The target is phosphoribosylanthranilate isomerase from Bacillales.

Target sequence: MNNPNFKEFLRITEALNQVNIIPLLMGSVGLELLTGVDWQARDLDIHVPGDDRGWAVPPDQNVFEWPKIVDVMVSLGYQLVDLHEHEFMKEGLSVEFGIIDTLPSFAGIPLAELMLQQVENSKYYLLNHEQYLKVYQASSKDSYRADQNNDKDREKITYLHKGGNHAKE

Starting minibinder sequence: MSKFEELYEKYKESRFMSHEEYLKFKKQIADEFDLEEIKEEAKEYEKKGFKKEVRKALRFAERVAALQ

The two are predicted to dock like this:
């Protein structure tokens, strides 16, 4: 994949790995990597280790090693633009940090099942096809996402169902 | 200004509040916004291409509504 956002993810990942943080790539960039389909991603959704209670914990405490992550992102030219979403911005690219440890409660994804990848000097986790389906199905129960991302999320869910169904037919 | 736009301005105001200030702020504005009204208005903004703003506003609206 030659997506410039995936290349930027690898740059961020390499820097995070230097401080012993292994991120999980999610969102449309991770889905493109999994499916080969260009979902026209314009942001990065990165998950890192943190408190499994998620947003119930203060945003400067619910991501482990948060000060190190801030230092990494600032060193790469990013500016923190939203503390409560863990969102950084550089030249129009939005990068948000979620919490890996909320995945079991949110989408029924055990942490032990996350696939470790290694590309060049970067280690990161990636969801498989079934896990992505669980994430989008869990997100569709959030009425705000279902109402507002209806067309794009439906396309992604439909594509994932067809891929899984094709494999079993 | 629509209720959606008012909510979005409140979201922007909240972005760097401390945790304590953020919770107090959400409680202060909780009665000013109806979640279903915001969701309905958001549809028009999404059609106009404001998808990032809609995403941010709806996340914030849900968090405010959860305090009811």
């Amino acid at each position: 994949m030659n997506n410039p956002n995936f290349k930027e993810f690898l740059r961020i990942t390499e820097a995070l790995n230097q401080v012993n943080i292994i991120p999980l790539l999610m969102g449309s960039v991770g889905l493109e990597l999994l499916t080969g389909v260009d979902w026209q991603a314009r942001d990065l959704d990165i998950h890192v280790p943190g408190d499994d209670r998620g947003w119930a914990v203060p945003p400067d405490q619910n991501v482990f090693e948060w000060p190190k992550i801030v230092d990494v992102m600032v060193s790469l030219g990013y500016q923190l633009v939203d503390l409560h979403e863990h969102e950084f911005m550089k030249e129009g690219l939005s990068v948000e940090f979620g919490i890996i440890d909320t995945l079991p409660s949110f989408a029924g994804i055990p942490l032990a099942e996350l696939m470790l990848q290694q590309v060049e000097n970067s280690k990161y986790y990636l969801l498989n096809h079934e896990q992505y389906l669980k994430v989008y199905q869990a997100s569709s129960k959030d009425s705000y996402r279902a109402d507002q991302n209806n067309d794009k999320d439906r396309e992604k869910i439909t594509y994932l169902h067809k891929g899984g169904n094709h494999a079993k037919e | 200004m629509s209720k959606f736009e008012e909510l979005y301005e409140k979201y922007k105001e909240s972005r760097f509040m401390s945790h304590e200030e953020y919770l107090k702020f959400k409680k202060q504005i909780a009665d000013e916004f109806d979640l279903e009204e915001i969701k309905e208005e958001a549809k028009e903004y999404e059609k106009k291409g404001f998808k990032k703003e809609v995403r941010k506003a709806l996340r914030f609206a849900e968090r405010v509504a959860a305090l009811q």

Nothing here is measured: every structure and every outcome is a computed prediction.

## Trial 1: H19->F

Problem: Predict the consequence of H19->F, in the binder's helix 2, for target engagement.

Solution: Stronger engagement is predicted. H19 rests against P58 and P59 in a target loop, and phenylalanine keeps both contacts while reaching the neighbouring V57. A nonpolar ring probably suits this greasy patch better than a polar one. This design becomes the template, the base for further mutations.

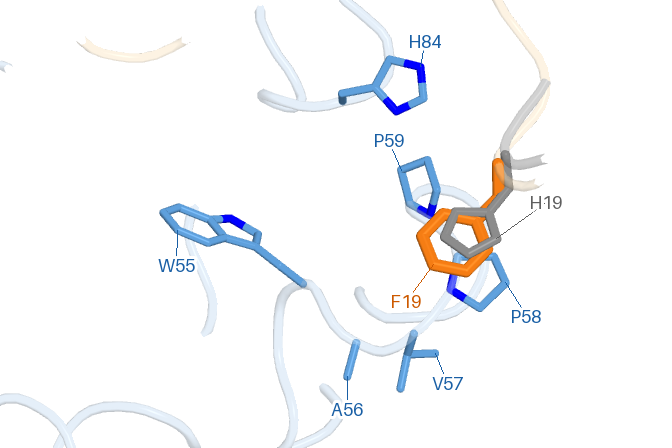
H19->F beside target V57, P58 and P59, with the old side chain in gray, the new one in orange and target residues in blue. The close-ups each come from a single predicted structure, whose polar contacts are dashed; some don't hold up in repeat predictions, and the text doesn't count them.

## Trial 2: F16->G

Problem: Is F16->G, in the loop after the binder's helix 1, an upgrade over the template for binding?

Solution: No, it's a large predicted downgrade. F16 lies against target L80 and V81, whereas glycine makes no lasting contact. The backbone hydrogen bond from binder R15 to target L83 also disappears, suggesting that a substantial side chain here helps hold the loop in place. The template keeps F16.

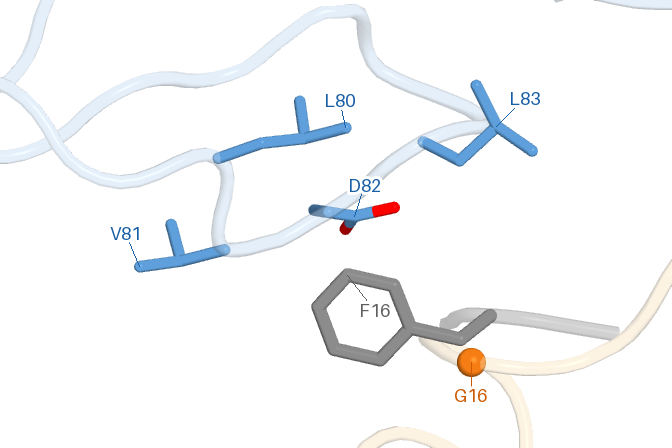
F16->G beside target L80, V81, D82 and L83.

## Trial 3: F16->S, F19->K, Y22->L

Problem: Are F16->S in the loop, with F19->K and Y22->L in helix 2, expected to increase affinity?

Solution: No; a large decrease is expected, and the template stands. The binder can no longer be placed reliably. The mutations remove aromatic rings from target L80 and V81, the target's proline patch and target H84, respectively. Any of these losses could be responsible.

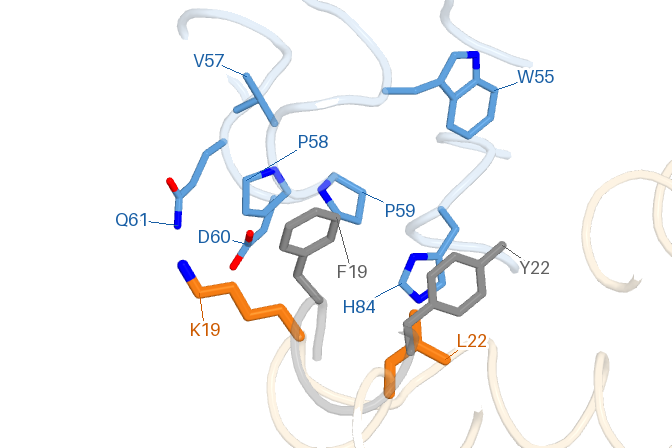
F19->K and Y22->L near target V57, P58, P59 and H84.

## Trial 4: F19->L

Problem: After F19->L, how well does this binder bind?

Solution: Far less well than before, by prediction, and no trustworthy bound arrangement emerges. Leucine is hydrophobic too, so greasiness alone seems insufficient against target V57, P58 and P59. Histidine and phenylalanine share a flat ring, a shape that often stacks well on proline. F19 stays.

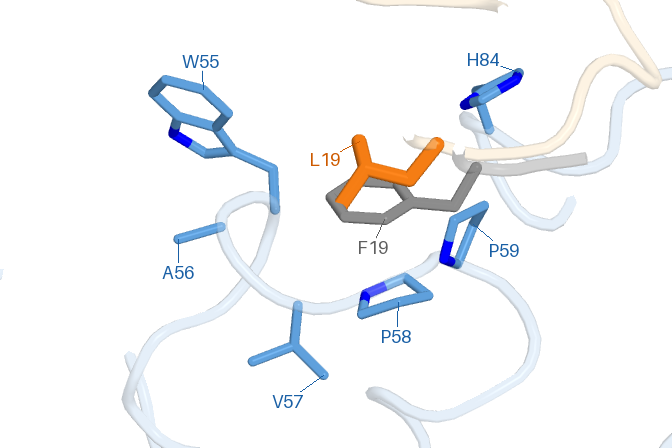
F19->L beside target V57, P58 and P59.

## Trial 5: Y22->L, K39->Y, R59->K

Problem: Comment on whether Y22->L, K39->Y and R59->K, in helices 2, 3 and 4, favour or disfavour binding.

Solution: They are predicted to disfavour it strongly and are dropped. In the template, Y22 meets target H84, K39 grazes target S143, and R59 forms salt bridges with target E85 and E96. The mutant's placement is too uncertain to read new contacts, though Y22->L, shared with trial 3, is a suspect.

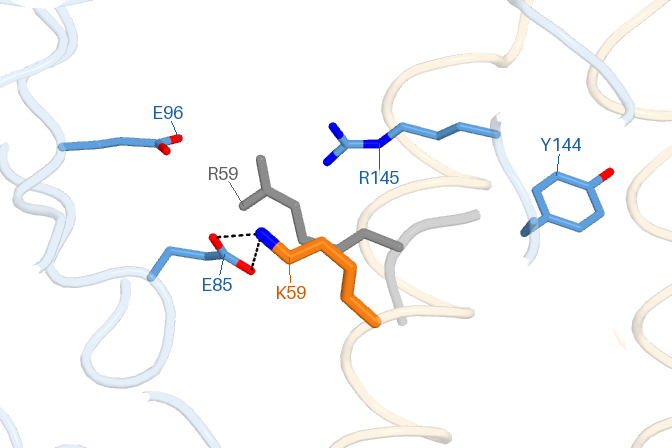
R59->K among target E85, E96, Y144 and R145.

## Trial 6: Y22->L

Problem: Predict the consequence of Y22->L alone for target engagement.

Solution: Much weaker engagement is predicted, again without a dependable docking position. This mutation could therefore account for trials 3 and 5, though that does not clear its companions. Branched, nonpolar leucine apparently cannot stand in for tyrosine against target H84. Y22 stays.

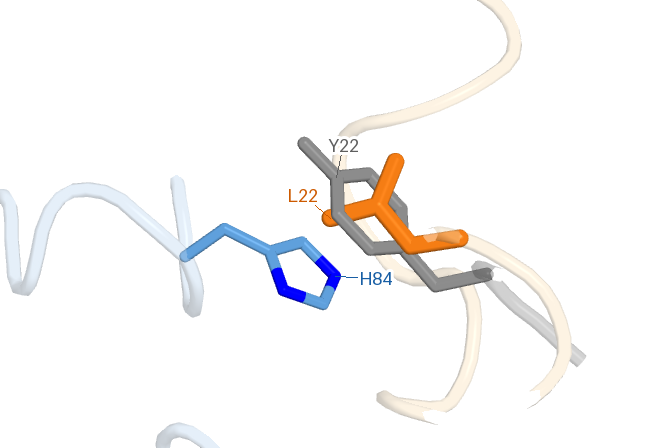
Y22->L beside target H84.

## Trial 7: E62->L

Problem: Is E62->L, in helix 4, an upgrade over the template for binding?

Solution: No, it's predicted to be a sideways move. Leucine gives up glutamate's hydrogen bond to target S143 but leans on both that residue and target Y144. Elsewhere, binder L58 gains contact with target Q148, while binder S14 loses a backbone hydrogen bond to target H84. Gains and losses seem to cancel, and E62 stays.

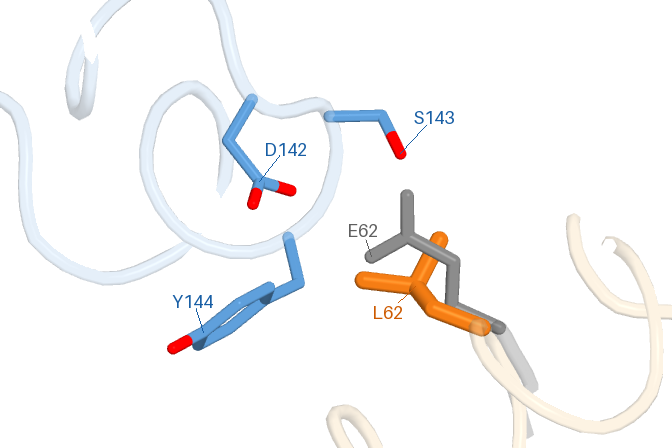
E62->L beside target D142, S143 and Y144.

## Trial 8: F16->M, K43->H

Problem: Are F16->M in the loop and K43->H in helix 3 expected to increase affinity?

Solution: Yes, an increase is expected, and both join the template. Methionine keeps the contacts with target L80 and V81 and adds D82, perhaps because its flexible chain can follow that strand. Histidine only brushes target D147, where lysine made a salt bridge, and binder F19 slips off target V57. The contacts point toward methionine, but the mutations are not tested separately.

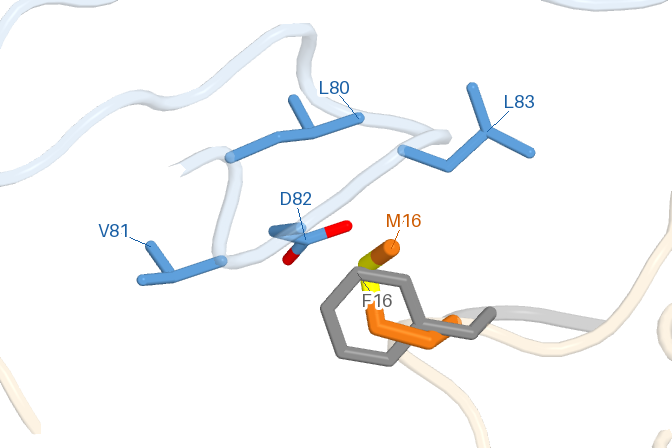
F16->M along target L80, V81, D82 and L83.

## Trial 9: Y22->D

Problem: After Y22->D, how well does this binder bind?

Solution: Less well than before, the prediction says, so Y22 remains. Aspartate still touches target H84, and the setback is milder than leucine's on the earlier template. The histidine may accept a polar neighbour while preferring tyrosine's broad ring.

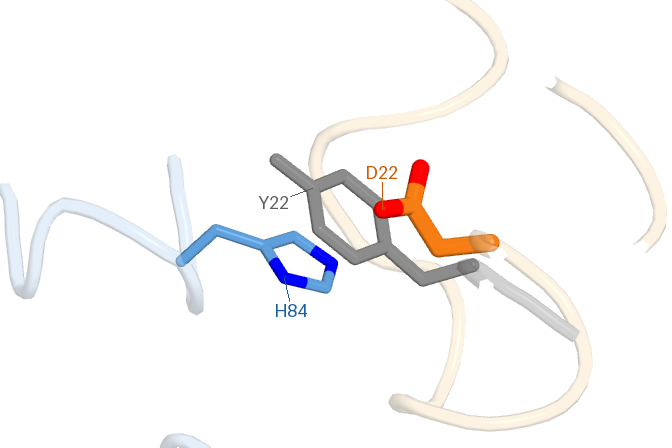
Y22->D beside target H84.

## Trial 10: K52->Y, R59->L

Problem: Comment on whether K52->Y and R59->L, both in helix 4, favour or disfavour binding.

Solution: They are predicted to do neither, and the template stands. K52 hardly reaches target S94, whereas tyrosine hydrogen-bonds to target E87 and touches target M89. Leucine forfeits R59's salt bridges to target E85 and E96 and hydrogen bond to target Y144, yet nestles against E85 and Y144. New packing may offset the lost charge pairs.

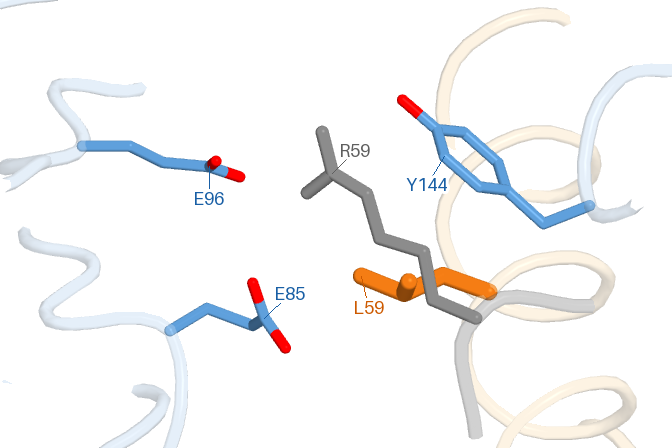
R59->L among target E85, E96 and Y144.

## Trial 11: E46->V

Problem: Predict the consequence of E46->V, in helix 3, for target engagement.

Solution: Essentially no change is predicted. Both side chains sit against target Q148, suggesting that this contact does not depend on charge. Binder R55 picks up contact with target Y144 without evident benefit. E46 stays.

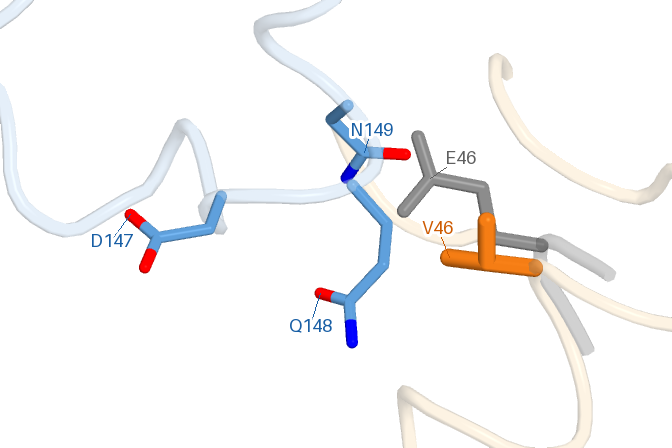
E46->V near target D147, Q148 and N149.

## Trial 12: K26->L, H43->K, L67->F

Problem: Is the combination of K26->L, H43->K and L67->F, in helices 2, 3 and 4, an upgrade for binding?

Solution: Yes, it's a predicted upgrade, and all three enter the template. Neither K26 nor L67 has a steady partner, but L26 now presses on target W55 and F67 skims it. The restored K43 trades a faint touch on target D147 for one on Y144, and binder F19 regains target V57. Covering the tryptophan with nonpolar side chains is a plausible explanation, though no single mutation can take the credit.

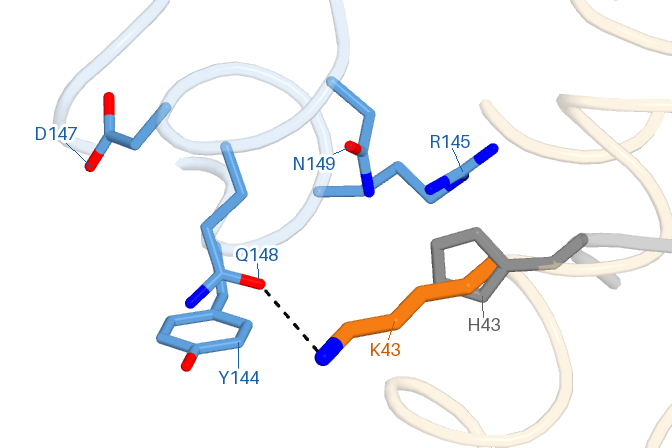
H43->K near target Y144, D147 and Q148.

## Trial 13: R15->V, K56->R

Problem: Are R15->V in helix 1 and K56->R in helix 4 expected to increase affinity?

Solution: No; no real change is expected, and neither is kept. Valine preserves the contact with target D82 and the hydrogen bond to target L83, which uses only backbone atoms. R56 retains lysine's salt bridges to target E87 and E96 and adds E85. That acidic patch may already have enough positive partners.

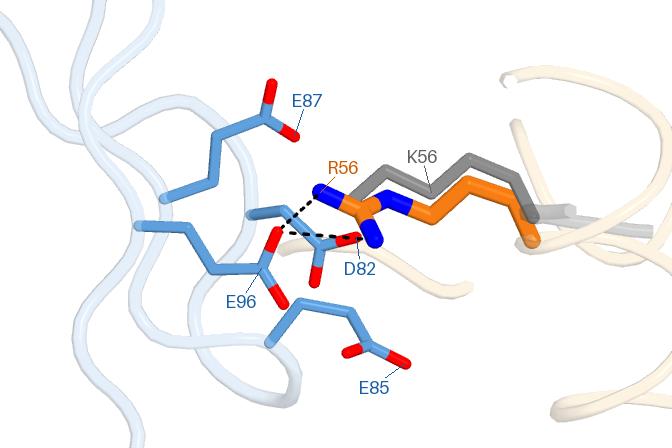
K56->R among target D82, E85, E87 and E96.

## Trial 14: K39->S, L58->Y, R63->L

Problem: After K39->S in helix 3, with L58->Y and R63->L in helix 4, how well does this binder bind?

Solution: Predicted binding is far poorer, so the template stands. Position 39 remains marginal, and Y58 gains contacts with target Y144 and A146. However, L63 loses arginine's salt bridge to target E85 and its contact with target W55. Binder L26 also leaves W55, and binder F19 leaves target V57. These losses probably outweigh the gains, although R63->L is not tested alone.

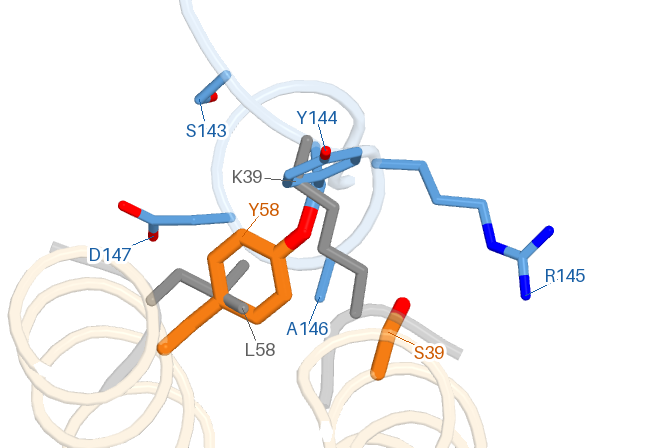
L58->Y and K39->S near target S143, Y144 and A146.

## Trial 15: A66->V

Problem: Comment on whether A66->V, in helix 4, favours or disfavours binding.

Solution: In the prediction it does neither, and A66 stays. Valine turns alanine's glancing touch on target W55 into fuller contact, and binder Y22 reaches W55 too. The contacts do not explain why this brings no benefit.

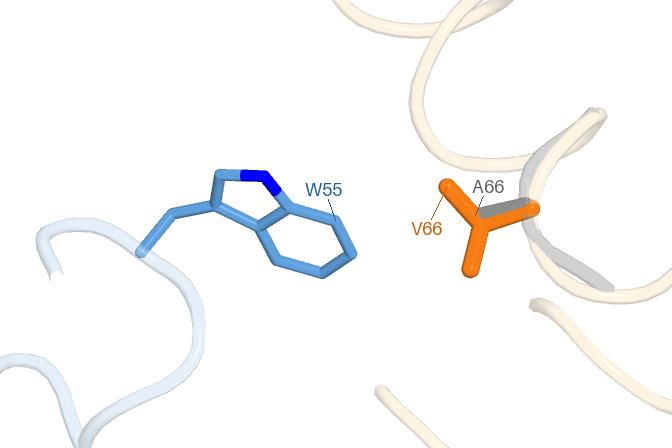
A66->V beside target W55.

## Trial 16: F19->I

Problem: Predict the consequence of F19->I for target engagement.

Solution: Much weaker engagement is predicted, so F19 stays. Isoleucine still meets target P58 and P59 but misses V57. The binder shifts, and its L26 comes away from target W55. As with F19->L, the likely lesson is that a branched side chain cannot replace a flat ring here.

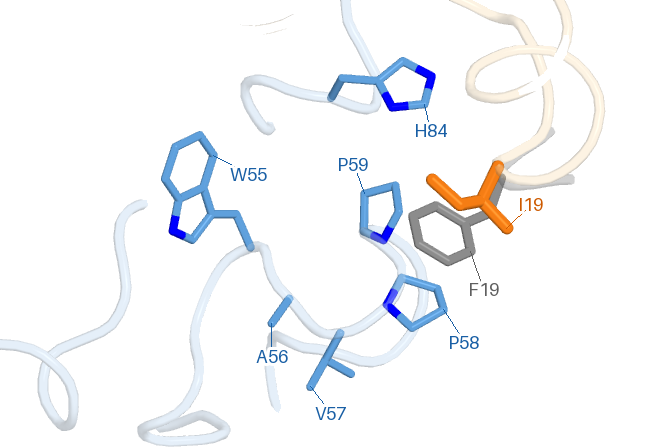
F19->I near target W55, V57, P58 and P59.

## What this target wants

The best design comes from trial 12 and is predicted to bind far better than the start, with a confidently modelled interface. It carries F16->M, H19->F, K26->L and L67->F, with position 43 back to lysine.

Final sequence: MSKFEELYEKYKESRMMSFEEYLKFLKQIADEFDLEEIKEEAKEYEKKGFKKEVRKALRFAERVAAFQ

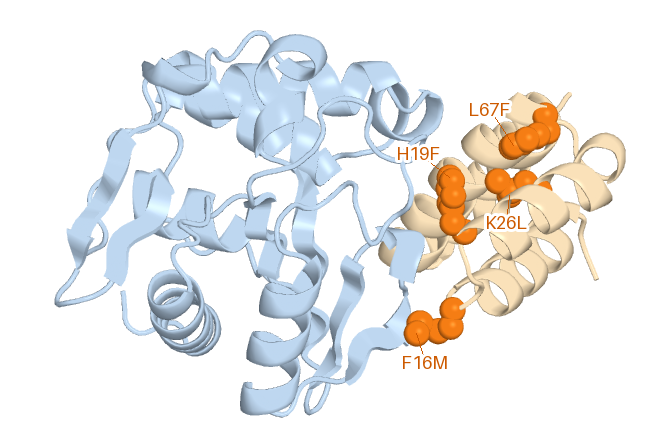
The final complex, with the target in pale blue, the binder in pale orange and side chains that differ from the start as orange spheres.

The predictions favour an interface anchored by the binder's first loop and helix 2. Position 16 needs a sizeable nonpolar side chain, such as methionine or phenylalanine, against target L80 and V81. It is flanked by backbone hydrogen bonds from binder positions 15 and 17 to target L83 and H84. Position 19 does best with phenylalanine on the target's proline loop, and position 22 with tyrosine on target H84.

They also favour nonpolar cover for target W55, supplied by binder L26 and marginally F67, which are only tested together. On helix 4, binder K52, R55, K56, R59 and R63 face the target's acidic D43, E85, E87 and E96. R63, which reaches both target E85 and W55, looks worth preserving, while R59 can give way to leucine when Y52 accompanies it.

The predictions argue against glycine at binder position 16, leucine or isoleucine at 19, and leucine or aspartate at 22. Swapping in nonpolar side chains at 46 or 62, or a larger one at 66, brings no predicted gain.